The target is the RRM domain of human RNA exonuclease 5.

Target sequence: GSIYLSGVSETFKEQLLQEPRLFLGLEAVILPKDLKSGKQKKYCFLKFKSFGSAQQALNILTGKDWKLKGRHALTPRHLH

Starting nanobody, numbered sequentially along the chain: QVQLQESGGGLVQAGGSLRLSCAASEHTGIYYEVGWFRQAPGKEREFVAAIYIIGGTTYYADSVKGRFTISRDNAKRTQYLQMSSLKPEDTAVYYCAAMVKYDSEEPTIYRIYWGQGTQVTVSS

Co-folded model of the target and the binder:
Amino acid sequence: GSIYLSGVSETFKEQLLQEPRLFLGLEAVILPKDLKSGKQKKYCFLKFKSFGSAQQALNILTGKDWKLKGRHALTPRHLH
Amino acid sequence: QVQLQESGGGLVQAGGSLRLSCAASEHTGIYYEVGWFRQAPGKEREFVAAIYIIGGTTYYADSVKGRFTISRDNAKRTQYLQMSSLKPEDTAVYYCAAMVKYDSEEPTIYRIYWGQGTQVTVSS
Repeated sequence: GSIYLSGVSETFKEQLLQEPRLFLGLEAVILPKDLKSGKQKKYCFLKFKSFGSAQQALNILTGKDWKLKGRHALTPRHLH
Repeated sequence: QVQLQESGGGLVQAGGSLRLSCAASEHTGIYYEVGWFRQAPGKEREFVAAIYIIGGTTYYADSVKGRFTISRDNAKRTQYLQMSSLKPEDTAVYYCAAMVKYDSEEPTIYRIYWGQGTQVTVSS
């Protein structure tokens, strides 16, 4: 299962590594770039091992401690 | 594909030291951020330490600050966890993990890989 997140910081992936509730179920982090500038966009996709792991992550990341905006999303085709 | 292999675990008396290593397999065009986790019997796997490949910034769980040091040899694609002043509560299987990026991919994708684990047992 995948989730879409907006408002992510440049250190977001490092923060994920430090949070086992998020990191243990995590398979991939997808960070789109602006093709013209090459800069990282302020949104990302996270792929999790299961829908349950994705739902748990969404609850945590949109909750009071992280306060991000996010939703369930289709897994982007770039994940193999 | 990245394969991670931990080594350096074993039995040690309280107050002792161990150095764990995590080596990555040979592969092309890879950048990654690396960390150590541990899991004691009957407990959830927990964060221990991490090193960010750009800038070398390190992060530690409160329970290991001042006792454990993470470092990395980029040329050898190996990271190390130096553990000192070991306590019985440090007993666990220690896992390394890496977020791996391949330069040729668009969009940027970091994939998560785990090692198989190495046992650390600290006797009193």

All structures and binding outcomes here are computed predictions, not measurements.

Does P107A raise, lower or preserve predicted binding? Pro107, in the binder's CDR3, rests against the target's Ile30, Pro32 and His78. The substitution raises it, and this variant becomes the working design. Alanine only grazes that patch, but elsewhere binder Tyr32 engages target Lys13 and Glu14, while binder Glu33 gives up both its salt bridge to Lys13 and its closeness to the like-charged Glu14. The benefit may come from this wider rearrangement.

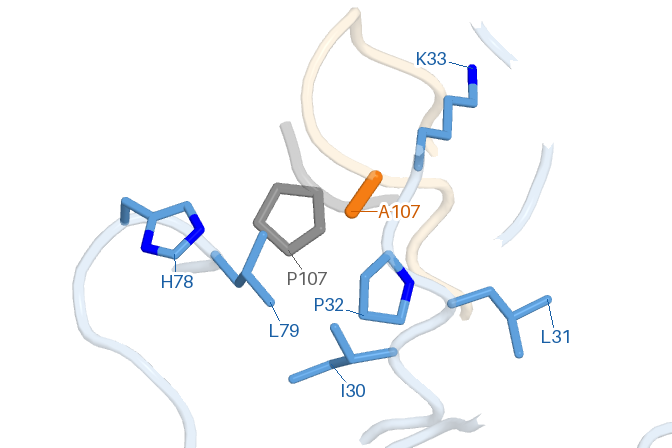
P107A, with the old side chain gray, the new one orange, and target Ile30, Leu31, Pro32, Lys33, His78 and Leu79 blue. In every panel, a dashed line is a polar contact in that particular model; some don't hold up in repeat predictions, and the text doesn't count them.

Does Y110G affect binding? Tyr110, also in CDR3, lies against target Lys13, Val29 and Leu31. It seems to: predicted binding weakens. Glycine keeps the backbone hydrogen bond to Val29 but loses the packing, suggesting that the backbone alone is not enough here.

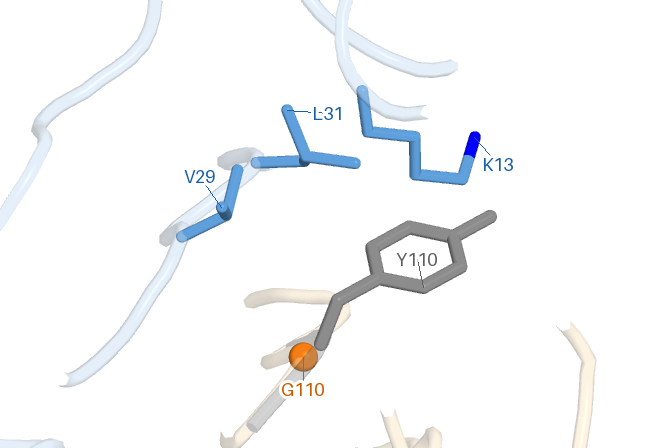
Y110G beside target Lys13, Val29 and Leu31.

Can the D103M variant, which replaces a CDR3 aspartate salt-bridged to target Lys33, out-bind the working design? No, the prediction is a tie, and Asp103 stays. Methionine merely brushes Lys33, so the salt bridge probably contributes little.

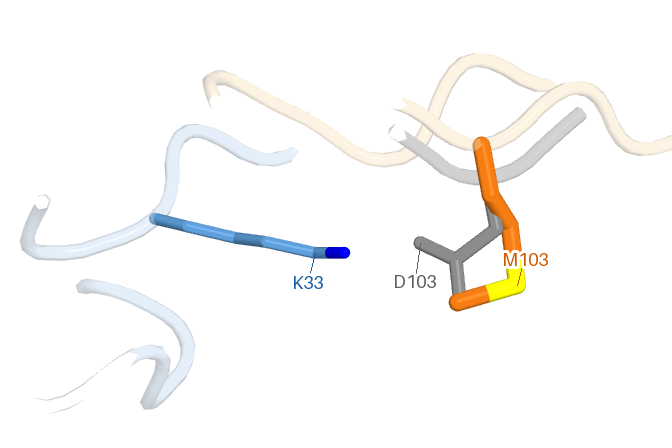
D103M beside target Lys33.

Is modelled binding preserved, improved or reduced by G35Y, at a CDR1 glycine with no stable target contact? Preserved, and the substitution is not kept. Tyrosine reaches target Leu17 and Phe23, but binder Glu33 and Phe37 lose touch with Leu17, so gains and losses may cancel.

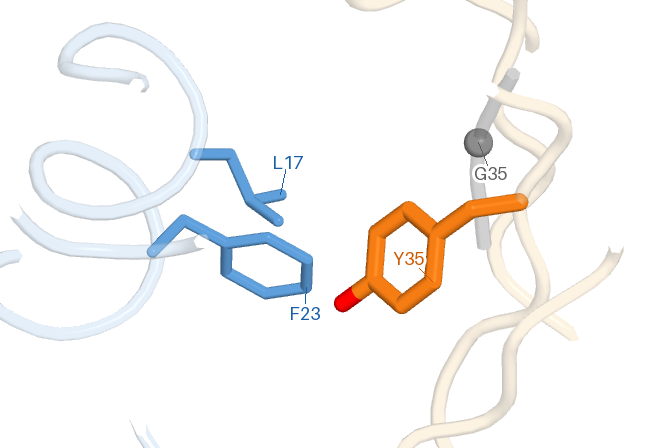
G35Y beside target Leu17 and Phe23.

Will the target be bound more or less tightly after Y110A, which replaces the CDR3 ring lying on target Lys13, Val29 and Leu31? Less tightly, by prediction. Like glycine, alanine retains only the backbone hydrogen bond to Val29. That points to the missing side-chain packing, more than glycine's flexibility, as the likely cost.

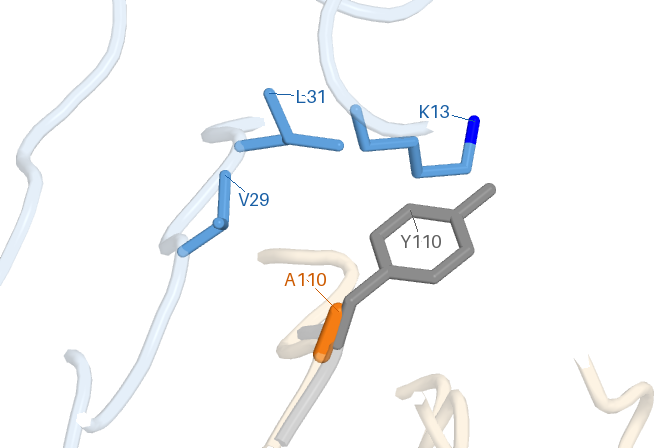
Y110A beside target Lys13, Val29 and Leu31.

True or false: with E33A, at a CDR1 glutamate that now touches target Leu17, the binder no longer binds as well as the working design? False; it is predicted to bind better, and E33A is carried forward. Alanine hardly reaches Leu17, but binder Ala50 now meets that residue, and binder Met99 meets target Phe23. Removing a charge that had lost its salt bridge plausibly lets these hydrophobic surfaces settle together.

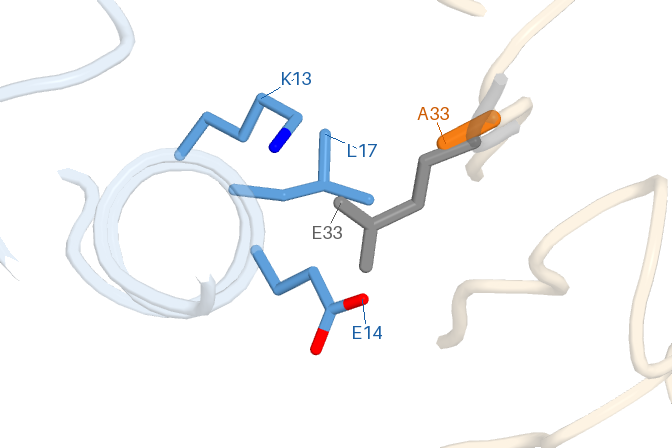
E33A beside target Lys13, Glu14 and Leu17.

Does D103K, reversing the CDR3 charge paired with target Lys33, raise, lower or preserve computed binding? It preserves it, and the working design is unchanged. The new lysine makes only glancing contact with Lys33. As with methionine, the ion pair looks dispensable, perhaps because water screens it.

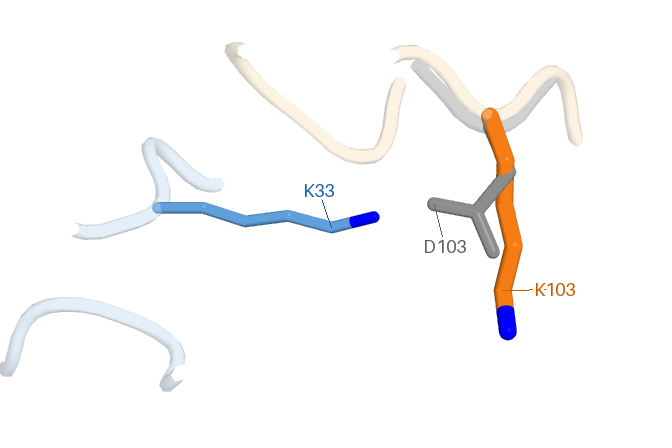
D103K beside target Lys33.

Does M99F, at a CDR3 methionine resting on target Phe23, affect binding? It seems to: modelled binding weakens. Phenylalanine contacts target Leu17 and Val29 instead, while binder Phe37 and Ala50 lose Leu17 and binder Phe47 loses target Gln18. A rigid ring may disturb a fit that flexible methionine accommodates.

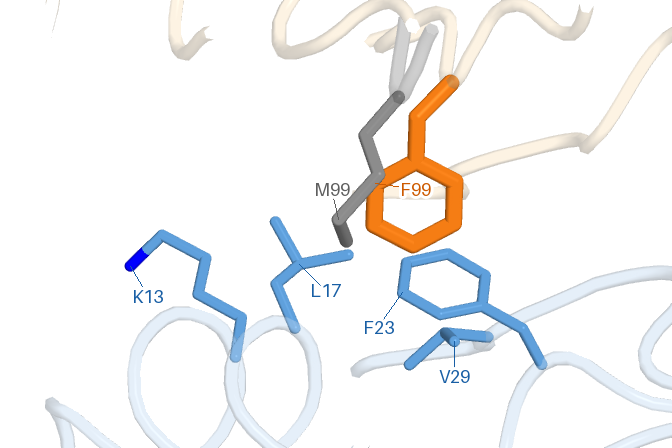
M99F beside target Lys13, Leu17, Phe23 and Val29.

Can Y110E out-bind the working design, with an acid replacing the tyrosine on target Lys13, Val29 and Leu31? No, it is predicted to fall short. Glutamate touches Lys13, forms a salt bridge with it and keeps the backbone hydrogen bond, but no longer packs against Val29 or Leu31. The charge pair apparently cannot repay the lost hydrophobic contact.

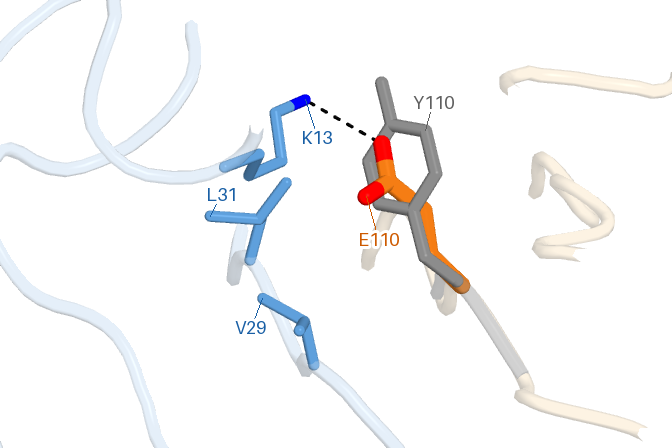
Y110E beside target Lys13, Val29 and Leu31.

Is predicted binding preserved, improved or reduced following I109T, at a CDR3 isoleucine that leans on target Ile30? Preserved, so Ile109 remains. Threonine only skims target Ala28, Val29, Ile30 and Leu79, which suggests that close hydrophobic packing matters less here than at the neighbouring position 110.

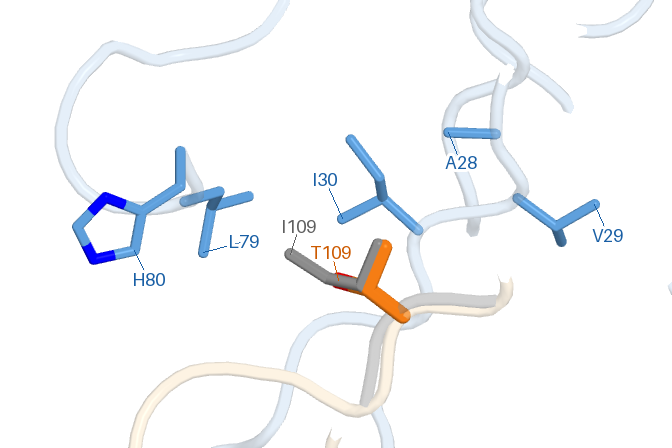
I109T beside target Ala28, Val29, Ile30, Leu79 and His80.

Will the target be held more or less tightly after Y110L, an aliphatic replacement for the ring touching target Lys13, Val29 and Leu31? Less tightly, in the prediction. Leucine keeps Lys13, Val29 and the backbone hydrogen bond but misses Leu31, and some contacts with target Leu17 and Gln18 drop away elsewhere. Hydrophobicity alone seems insufficient; tyrosine's reach or flat shape probably matters too.

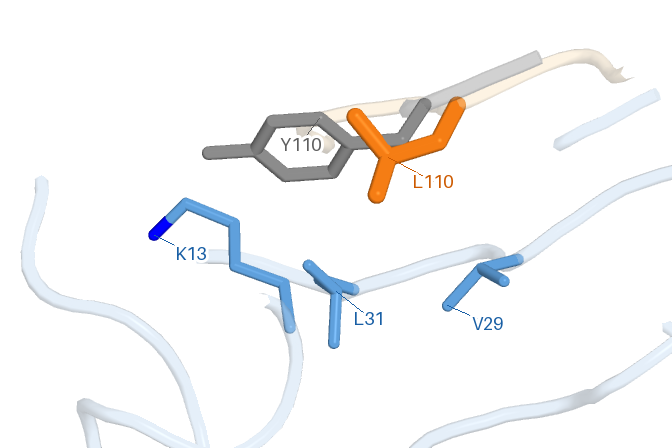
Y110L beside target Lys13, Val29 and Leu31.

Tyr32, in the binder's CDR1, sits against target Lys13 and Glu14 and hydrogen-bonds to the latter. True or false: with Y32Q, the binder no longer binds as well as the working design? True, it is expected to bind less well. Glutamine can form hydrogen bonds but finds no lasting contact here, so the ring likely both supplies packing and positions the hydroxyl.

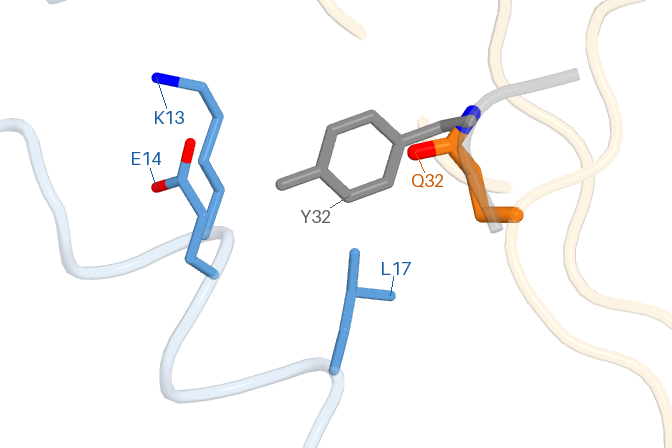
Y32Q beside target Lys13, Glu14 and Leu17.

Does I112H raise, lower or preserve predicted binding? Ile112, in CDR3, nestles against target Phe23, Leu26 and Glu27. The substitution lowers it. Histidine still touches Phe23 and Leu26 and keeps a backbone hydrogen bond to Glu27, but loses the packing against Glu27. A polar ring probably suits this largely hydrophobic spot less well.

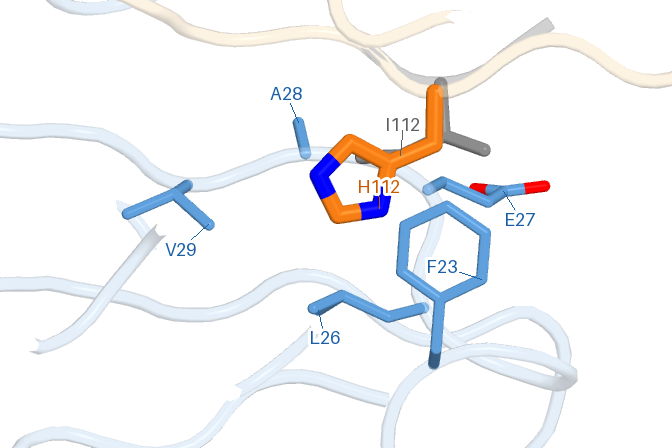
I112H beside target Phe23, Leu26, Glu27, Ala28 and Val29.

Does I54G, at a CDR2 isoleucine with no persistent target contact, affect binding? It doesn't appear to in the prediction, and it is not adopted. Glycine makes no lasting contact either, consistent with a position outside the interface.

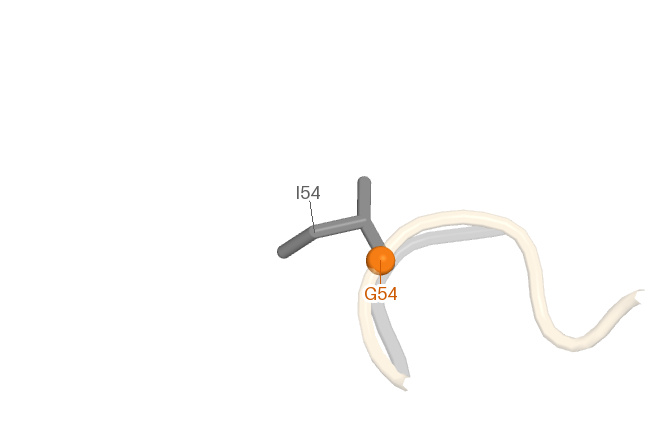
I54G, with no target residue near enough to be drawn.

Can E105R, a charge reversal at a CDR3 glutamate that just grazes target Lys33 and Leu35, out-bind the working design? No, the computed result is a tie, and Glu105 stays. Arginine grazes the same residues, probably too loosely for its charge to matter.

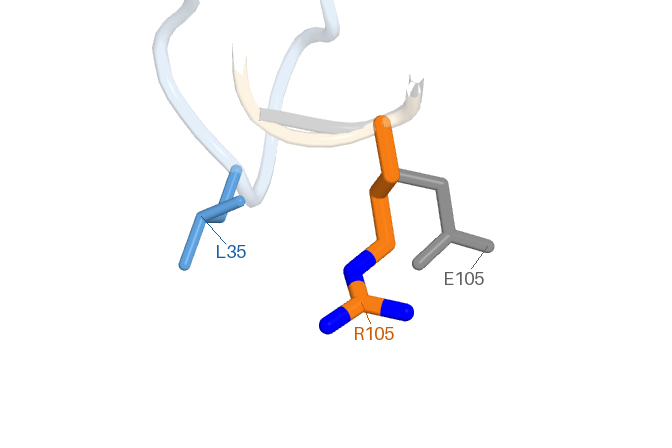
E105R beside target Leu35.

Is modelled binding preserved, improved or reduced by I112V, which shortens the CDR3 side chain against target Phe23, Leu26 and Glu27? Preserved, and the working design keeps Ile112. Valine retains those contacts and the backbone hydrogen bond to Glu27. Set beside histidine, this suggests that branched aliphatic character matters more than exact length.

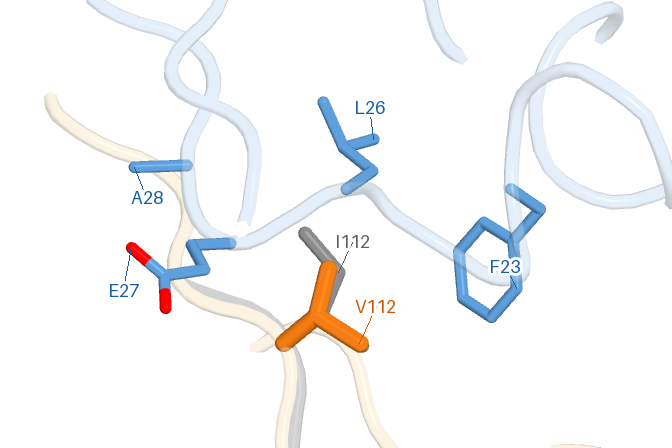
I112V beside target Phe23, Leu26, Glu27 and Ala28.

The best design overall is P107A+E33A. It is predicted to bind far better than the starting nanobody, with a confidently modelled interface.

Final sequence: QVQLQESGGGLVQAGGSLRLSCAASEHTGIYYAVGWFRQAPGKEREFVAAIYIIGGTTYYADSVKGRFTISRDNAKRTQYLQMSSLKPEDTAVYYCAAMVKYDSEEATIYRIYWGQGTQVTVSS

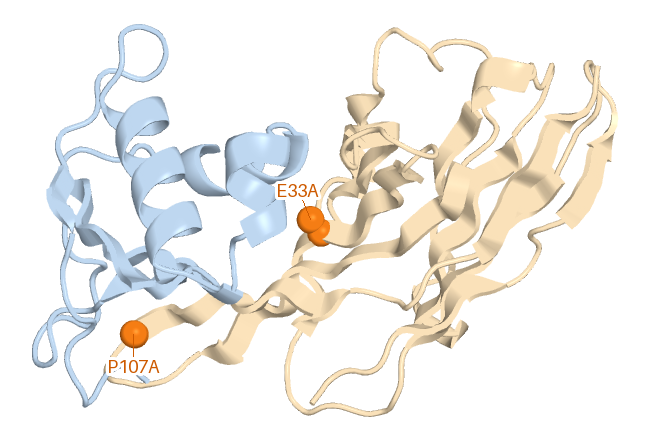
The final complex, with the target pale blue, the binder pale orange and the side chains of P107A+E33A as orange spheres.

So what does this target want from a binder? The predictions favor a CDR3 that pairs backbone to backbone with the target, joining binder Glu106, Thr108, Tyr110 and Ile112 to target Lys33, Leu31, Val29 and Glu27, respectively. Along that stretch, they favor tyrosine at binder position 110 and a branched aliphatic residue, isoleucine or valine, at 112. In CDR1, they favor Tyr32 against target Lys13 and Glu14.

The target's hydrophobic Leu17, Phe23 and Leu24 are covered by the binder's flexible Met99, together with Phe37, Ala50 and Trp114, which were never varied. Alanine is preferred to glutamate at binder position 33, beside that patch, and to proline at 107.

The predictions argue against smaller or acidic replacements for binder Tyr110, glutamine at 32, histidine at 112 and phenylalanine at 99. The substitutions tried at binder positions 35, 54, 103, 105 and 109 make little difference. Overall, the predictions favor well-fitted aromatic and aliphatic packing over added salt bridges.